Engineer: What surface does this 66-residue minibinder cover on its target, peptidyl-tRNA hydrolase from Sauria?

Target sequence: MEADEALLSPLRELGVPEAAARRALALTGNVSAEAAAQLYFGSLETQEQLDGGGCYKMVFVVNTELAMGVGKIAAQVGHAAVGLYQLIQEKSTGRKMICQWDEYGAKKVVVQGSNTAHLMDLQALALSLELPTYLVQDAGRTQVLAGSYTVLAIIGEEEIVNQVTGKLRLLN

Starting binder: SESSYSEEYFVVVNIGGNEFRIYSSSKRMAKKLARELRRKLKLSDSDVRAFVRRPNGEEEELPVPN

Here is the predicted structure of the unmutated complex.
Amino acid sequence: MEADEALLSPLRELGVPEAAARRALALTGNVSAEAAAQLYFGSLETQEQLDGGGCYKMVFVVNTELAMGVGKIAAQVGHAAVGLYQLIQEKSTGRKMICQWDEYGAKKVVVQGSNTAHLMDLQALALSLELPTYLVQDAGRTQVLAGSYTVLAIIGEEEIVNQVTGKLRLLN
Amino acid sequence: SESSYSEEYFVVVNIGGNEFRIYSSSKRMAKKLARELRRKLKLSDSDVRAFVRRPNGEEEELPVPN
């Protein structure tokens, strides 16, 4: 019996199912438990990427420069959510995305943006990645440049959305 | 994705007196693997840690909240 327990025992400790451990060892030439572990966990990562890489999420970027009170923020985020939801249902790809998002718990995350320019830059980046967006302007605000935006909503696959907003802090 | 800048992402697992380095394609995937291993194997934060190796060889531990 070729090195079966000396290599299988460590893989069992890592939680690798016995059949998968034996297969991974065979595919890596029975060189080491670490090589087989790498193959096994790498295959799980690949399968997750083929399955869409995780959940969809909707992210709301709040313009903190406007110093909105909590009730106003809540209303503006609600506006952004409804607006984005209605907008993307106009196309079949958007309806499919909403179905997937709803099925996995309709994940929503609220994060901090610096100002209107920052929200616009994030929107441009999201659009370049083919992510649907909705940008809210407060109708009651008086602006010299008529351009203050309160909330940017973005929806898409979590890994892609994270390329746009993943470094932003949660709104506390 | 595998880094074109020679950045490498990996999880270090200490279990049963053994140390394993398991490479992942991204920071996100390394953190996810670390959390799953801690939960499934009932290991502590110190037993399963995630890292990035910079092109200059420096290794930095990634925060992995449970």
């Amino acid at each position: 019996m070729e090195a079966d327990e000396a290599l299988l025992s460590p893989l069992r400790e890592l939680g690798v199912p016995e059949a998968a451990a034996r297969r991974a060892l065979a595919l890596t030439g029975n060189v080491s438990a670490e090589a087989a572990a790498q193959l096994y966990f790498g295959s799980l990562e690949t399968q997750e990427q083929l399955d869409g890489g995780g959940c969809y999420k909707m992210v709301f970027v709040v313009n903190t420069e406007l110093a909105m009170g909590v009730g106003k923020i809540a209303a503006q985020v609600g506006h952004a959510a409804v607006g984005l939801y209605q907008l993307i249902q106009e196309k079949s790809t958007g309806r499919k995305m909403i179905c997937q998002w709803d099925e996995y718990g309709a994940k929503k995350v609220v994060v901090q943006g610096s100002n209107t320019a920052h929200l616009m830059d994030l929107q441009a980046l999201a659009l370049s990645l083919e992510l649907p967006t909705y940008l809210v302007q407060d109708a009651g605000r008086t602006q010299v440049l008529a351009g203050s935006y309160t909330v940017l909503a973005i929806i898409g696959e979590e890994e892609i959305v994270n390329q746009v907003t993943g470094k932003l802090r949660l709104l506390n | 994705s595998e880094s074109s800048y020679s950045e490498e992402y990996f999880v270090v697992v200490n279990i049963g007196g053994n140390e394993f380095r398991i490479y992942s394609s991204s920071k996100r995937m390394a953190k996810k693997l670390a959390r799953e291993l801690r939960r499934k194997l009932k290991l502590s934060d110190s037993d399963v840690r995630a890292f990035v190796r910079r092109p200059n060889g420096e290794e930095e531990e990634l925060p992995v909240p449970n």

Analyst: A mostly helical face, where target P10, L14, A33 and F41 lie among glutamates such as E13, E34, E45 and E48. The binder meets it with two strands and a helix. All structures and binding effects here are computed, with no experimental test.

Engineer: Binder G16, in a loop, only grazes target E13. Is G16D tighter or looser than the starting baseline?

Analyst: Looser, by prediction. The binder shifts and D16 sits near E13, so repulsion between the acids is a likely cause.

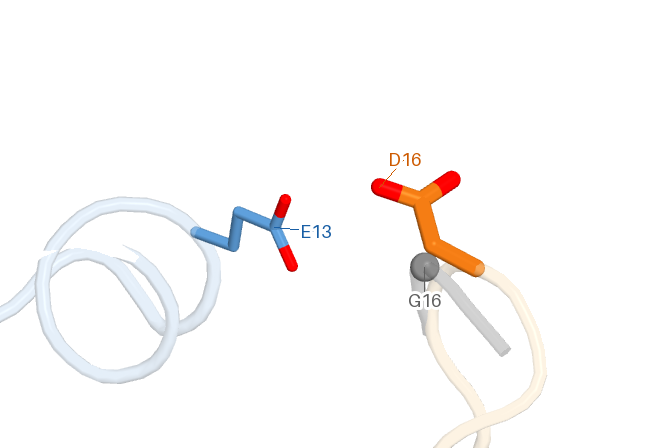
G16D near target E13, with the old side chain gray, the new one orange and target residues blue. Here and below, any dashes link polar atoms that lie close in one sampled model; the description keeps to bonds found in a majority of the models.

Engineer: Binder E2, in a loop, has no lasting target contact. Gain, loss or no change from E2P?

Analyst: No real change is predicted. Proline makes no lasting contact either, which probably explains it. E2 stays.

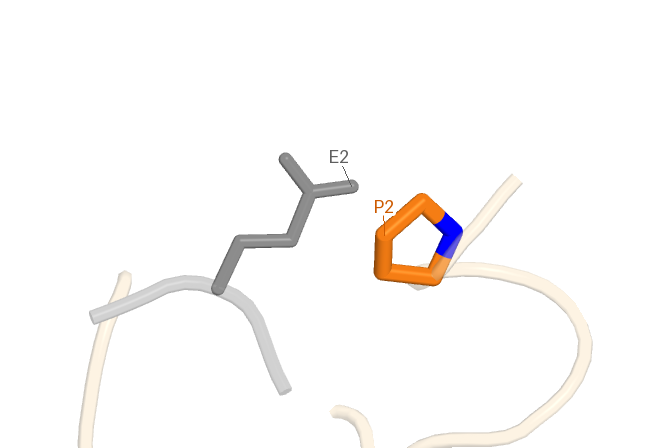
E2P, with no target residue close enough to draw.

Engineer: Binder I15, on the first strand, rests against target E13. Does I15V bind less well than the baseline?

Analyst: No, it is predicted to bind better, and becomes the baseline. V15 touches target E13 and L14, while binder N18 reaches target P10 and binder F20 reaches target A37. The smaller side chain may let both strands settle closer.

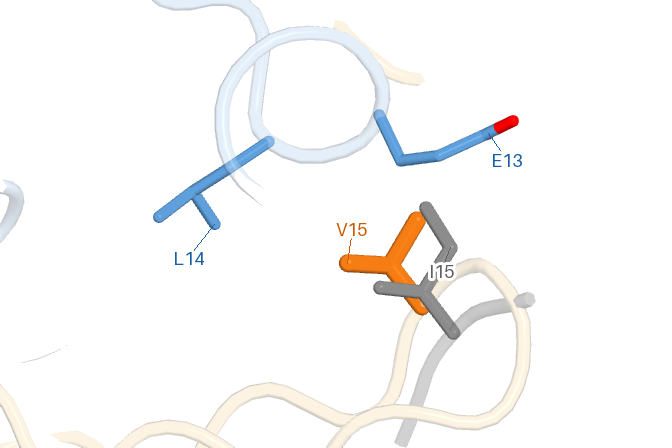
I15V with target E13 and L14.

Engineer: What happens with R21T, S24F and M29F? On the second strand, R21 hydrogen-bonds through its backbone to target E34 and S24 skims E45. M29, in the helix, lies against E45.

Analyst: Predicted binding improves, and all three carry forward. The binder repositions, with T21 keeping the backbone bond. F24 covers target F41 and E45, and F29 covers L44, E45 and E48. The rings plausibly bury nonpolar surface, including the glutamates' carbon stems, though no substitution can be credited alone.

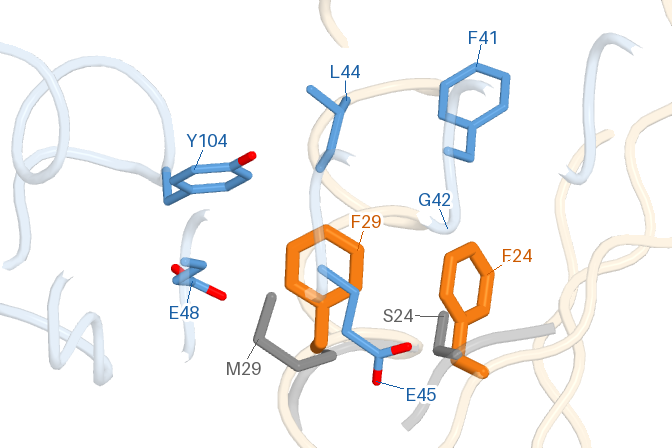
M29F and S24F with target F41, L44, E45 and E48.

Engineer: Binder F20 contacts target P10, L14, A33, E34 and A37, and F24 covers F41 and E45. Binder R28 forms a salt bridge with E48 and hydrogen-bonds to the G53 backbone. Is F20Y, F24L, R28L tighter or looser?

Analyst: Far looser in the prediction. The pose moves, and Y20 hydrogen-bonds to target E13 but leaves A33, E34 and A37. L24 keeps its partners, and L28 meets target E103 and Y104. Binder T21 loses its backbone bond, so the added hydroxyl may be unseating the strand.

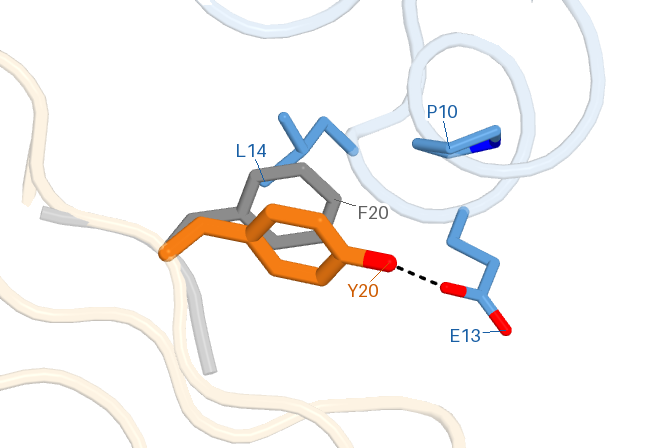
F20Y with target P10, E13 and L14.

Engineer: Gain, loss or no change from T21N, F24K and K32V? T21 bonds to target E34, F24 lies on F41 and E45, and K32 pairs with E48.

Analyst: A large predicted loss. In a shifted pose, N21 hardly reaches E34 and V32 meets target I160 and Q163. K24 bonds to the F41 backbone and pairs with E45, but that may poorly replace ring packing and the lost salt bridges to E48.

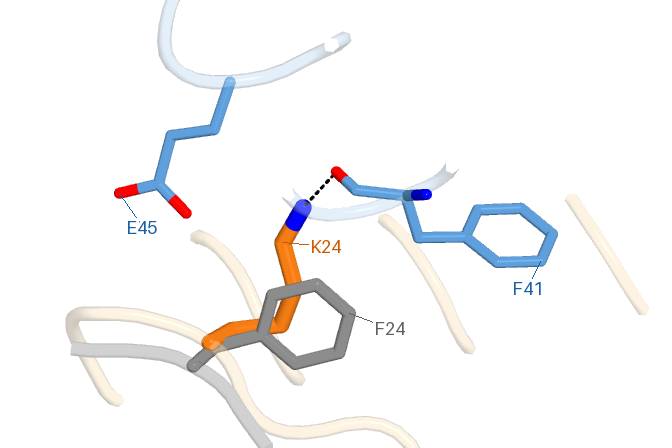
F24K with target F41 and E45.

Engineer: Does Y23L, F24K, R28T bind less well? Y23's backbone bonds to target Q38, F24 covers F41 and E45, and R28 holds E48 and G53.

Analyst: Yes, less well, as modelled. L23 keeps the backbone bond, K24 again pairs with E45, and T28 finds no stable partner. The binder shifts and its F29 leaves target L44, suggesting poorer nonpolar packing.

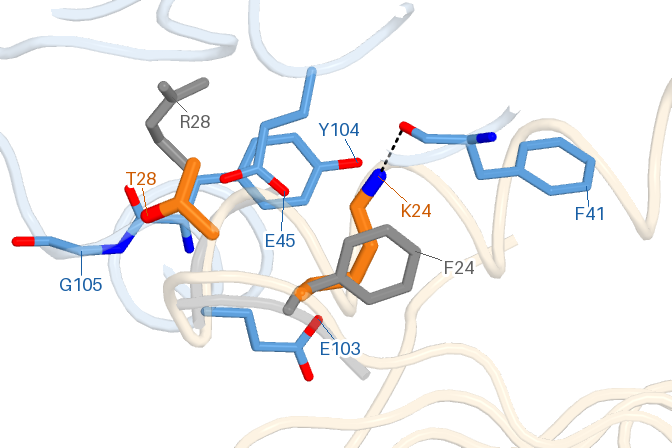
R28T and F24K with target F41, E45, E103 and Y104.

Engineer: What happens with R28Q alone, replacing the arginine that holds target E48 and G53?

Analyst: Predicted binding stays about level, and the baseline stands. The pose shifts and Q28 has no persistent contact, so the arginine's bonds apparently add little, perhaps because water competes for them.

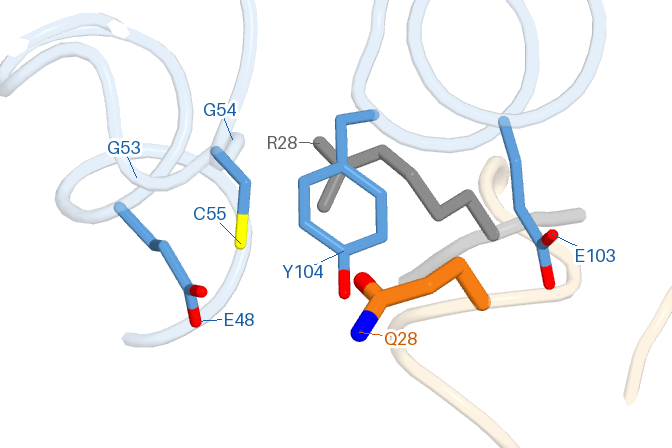
R28Q with target E48, G53, E103 and Y104.

Engineer: Is N18H, I22L, R28Y tighter or looser? N18 touches target P10, I22 touches Q38 and F41, and R28 still holds E48 and G53.

Analyst: Tighter by prediction, making this the baseline. H18 stays on P10, L22 adds target A37, and Y28 lies against target Q100, E103 and Y104. Broader packing is a plausible reason, though the individual contributions are unresolved.

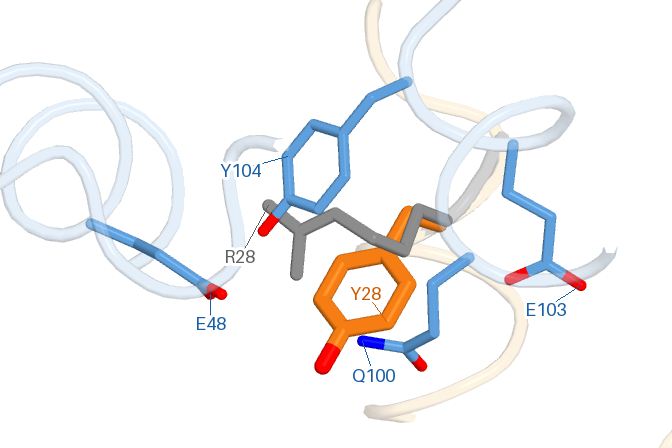
R28Y with target E48, Q100, E103 and Y104.

Engineer: Binder V13 touches target L14, F20 spans the patch from P10 to A37, and binder L37 brushes L14 and F41. Gain, loss or no change from V13G, F20H and L37H?

Analyst: A large computed loss. G13 loses its contact and H20 retains only L14, although H37 meets F41. Less hydrocarbon against this nonpolar patch probably costs binding, and glycine may also loosen the strand.

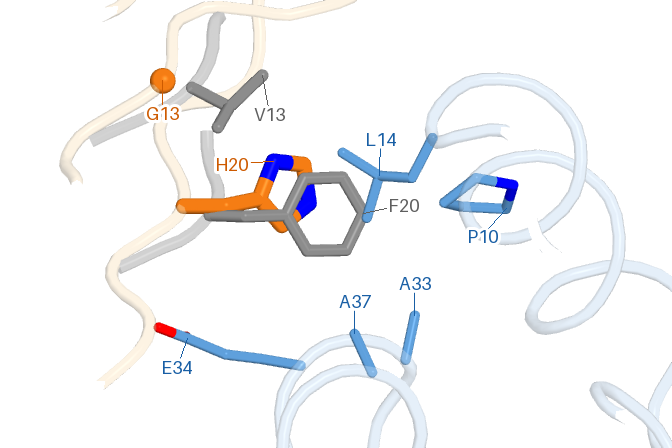
F20H and V13G with target P10, L14, A33, E34 and A37.

Engineer: Binder T21 has its backbone bond to target E34. Does T21N alone bind less well?

Analyst: No, about as well in the model, and T21 stays. Asparagine keeps the bond, which needs only backbone atoms. That suggests the earlier loss with T21N owed more to F24K or K32V, albeit on a different baseline.

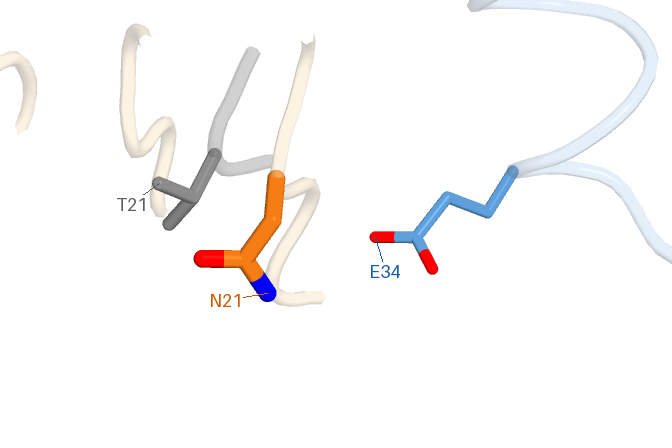
T21N with target E34.

Engineer: What happens with L22Q, F24L and L37M? L22 lies on target A37, Q38 and F41, F24 on F41 and E45, and binder L37 only skims L14 and F41.

Analyst: Predicted binding deteriorates sharply. Q22 hydrogen-bonds to Q38 but leaves A37, L24 leaves F41, and M37 touches L14. The binder moves, losing its backbone bond to E34. The new polar bond seems a poor trade for that packing.

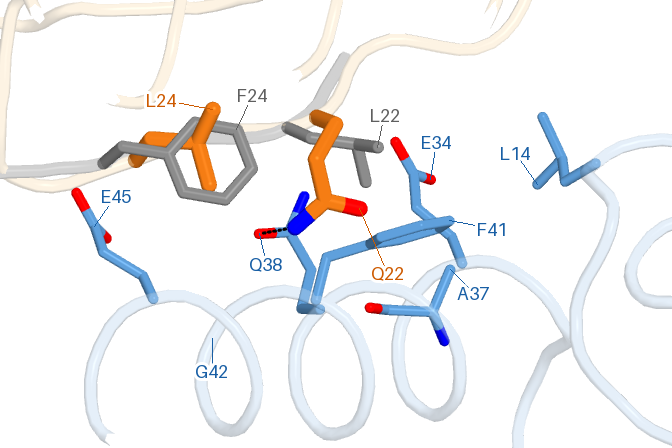
L22Q and F24L with target A37, Q38, F41 and E45.

Engineer: Is V13A, L22G, F29M tighter or looser? V13 touches target L14, L22 covers A37, Q38 and F41, and F29 covers L44, E45 and E48.

Analyst: Far looser, by prediction. No reliable bound arrangement emerges, so new contacts can't be assigned. Trimming three nonpolar side chains may remove too much support.

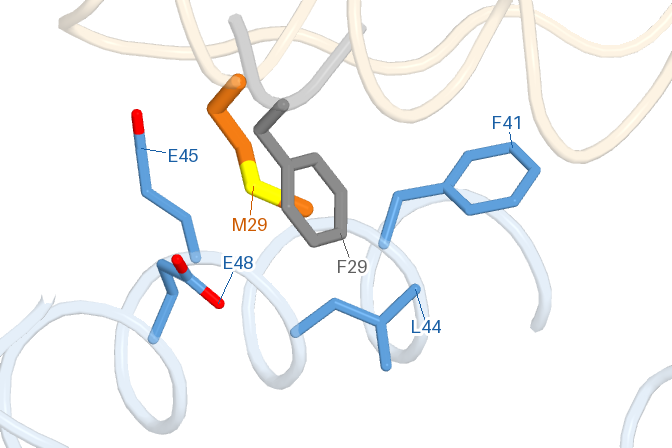
F29M with target F41, L44, E45 and E48.

Engineer: Gain, loss or no change from F24S, Y28R and F29M? These restore starting residues where rings touch target F41 and E45; Q100, E103 and Y104; and L44, E45 and E48, respectively.

Analyst: A predicted loss. S24 scarcely reaches E45, R28 has no lasting partner, and M29 keeps only E45. Binder S26 also loses a backbone bond to E45. The rings appear to matter as a group.

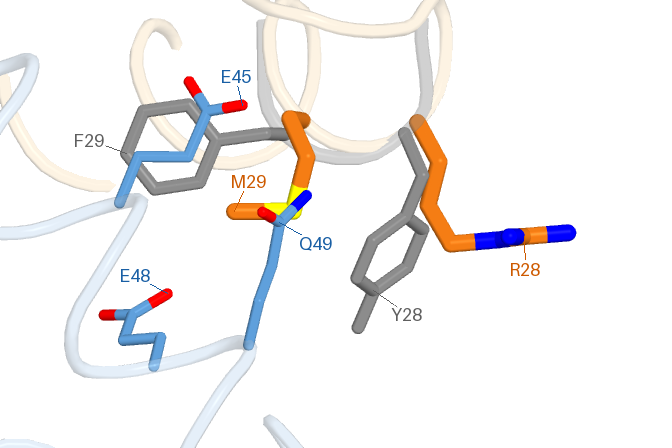
F29M and Y28R with target E45, E48 and Q49.

Engineer: Does L22Q, F24K, F29Y bind less well? The old residues together cover target A37, Q38, F41, L44, E45 and E48.

Analyst: Yes, far less well in the prediction, with no trustworthy placement to inspect. All three add polarity where nonpolar side chains packed, which may make burial costly.

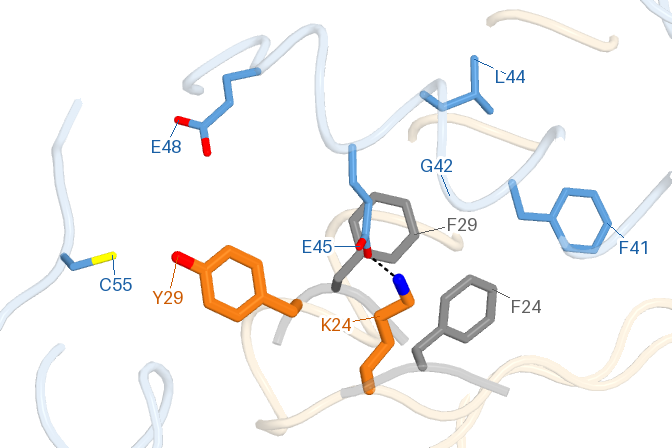
F29Y and F24K with target F41, L44, E45 and E48.

Engineer: What happens with H18K, F20H and F24T? H18 touches target P10, F20 spans P10 to A37, and F24 covers F41 and E45.

Analyst: Predicted binding falls steeply, and the binder's position is too uncertain to read contacts. Losing both phenylalanines could weaken packing along the second strand.

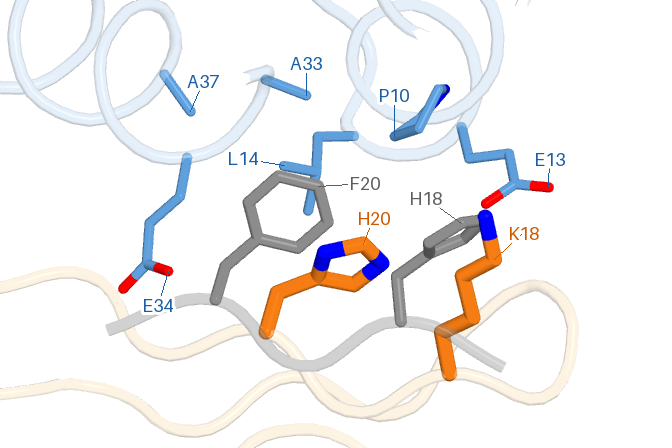
F20H and H18K with target P10, L14, A33 and A37.

Engineer: Binder V15 touches target E13 and L14. S25 hydrogen-bonds to E45 and Q49 and also holds E45 through its backbone, while K27 grazes E103. Is V15Y, S25N, K27Y tighter or looser?

Analyst: Looser, as computed. Y15 touches only E13, N25 keeps only the backbone bond, and Y27 finds no regular partner. Binder V13 also leaves target L14. Both tyrosine's bulk and the loss of serine's bonds could contribute.

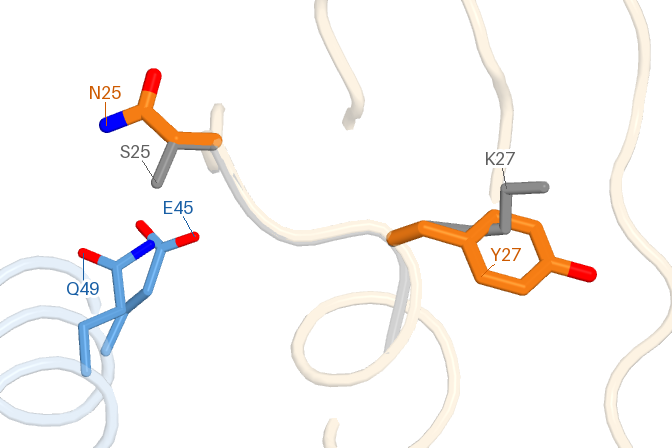
S25N and K27Y with target E45 and Q49.

Engineer: Which design is best overall?

Analyst: The one carrying I15V, N18H, R21T, I22L, S24F, R28Y and M29F. It is predicted to bind far better than the start, with a confidently modelled interface.

Final binder: SESSYSEEYFVVVNVGGHEFTLYFSSKYFAKKLARELRRKLKLSDSDVRAFVRRPNGEEEELPVPN

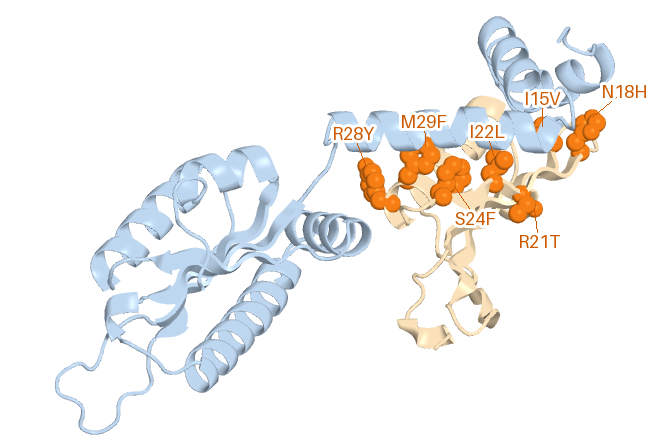
The final complex, with the target pale blue, the binder pale orange and changed side chains as orange spheres.

Engineer: What does this target want from a binder?

Analyst: The predictions favor broad nonpolar packing, even on this acidic face. Binder F20 covers the patch around target L14 and A37, supported by compact V13 and V15. Binder L22, F24 and F29 cover the stretch around target F41 and L44, and Y28 reaches target Y104. Backbone bonds from binder positions 21, 23, 25 and 26 hold target E34, Q38 and E45, with side-chain bonds from S25 and salt bridges from K31 and K32 alongside. Positions 2 and 21 tolerate the single substitutions tried.

The predictions argue against an acid at binder position 16, and against smaller or more polar residues at 13, 20, 22, 24 and 29, although that evidence comes from combined substitutions. An extra salt bridge or hydrogen bond is not expected to make up for lost packing.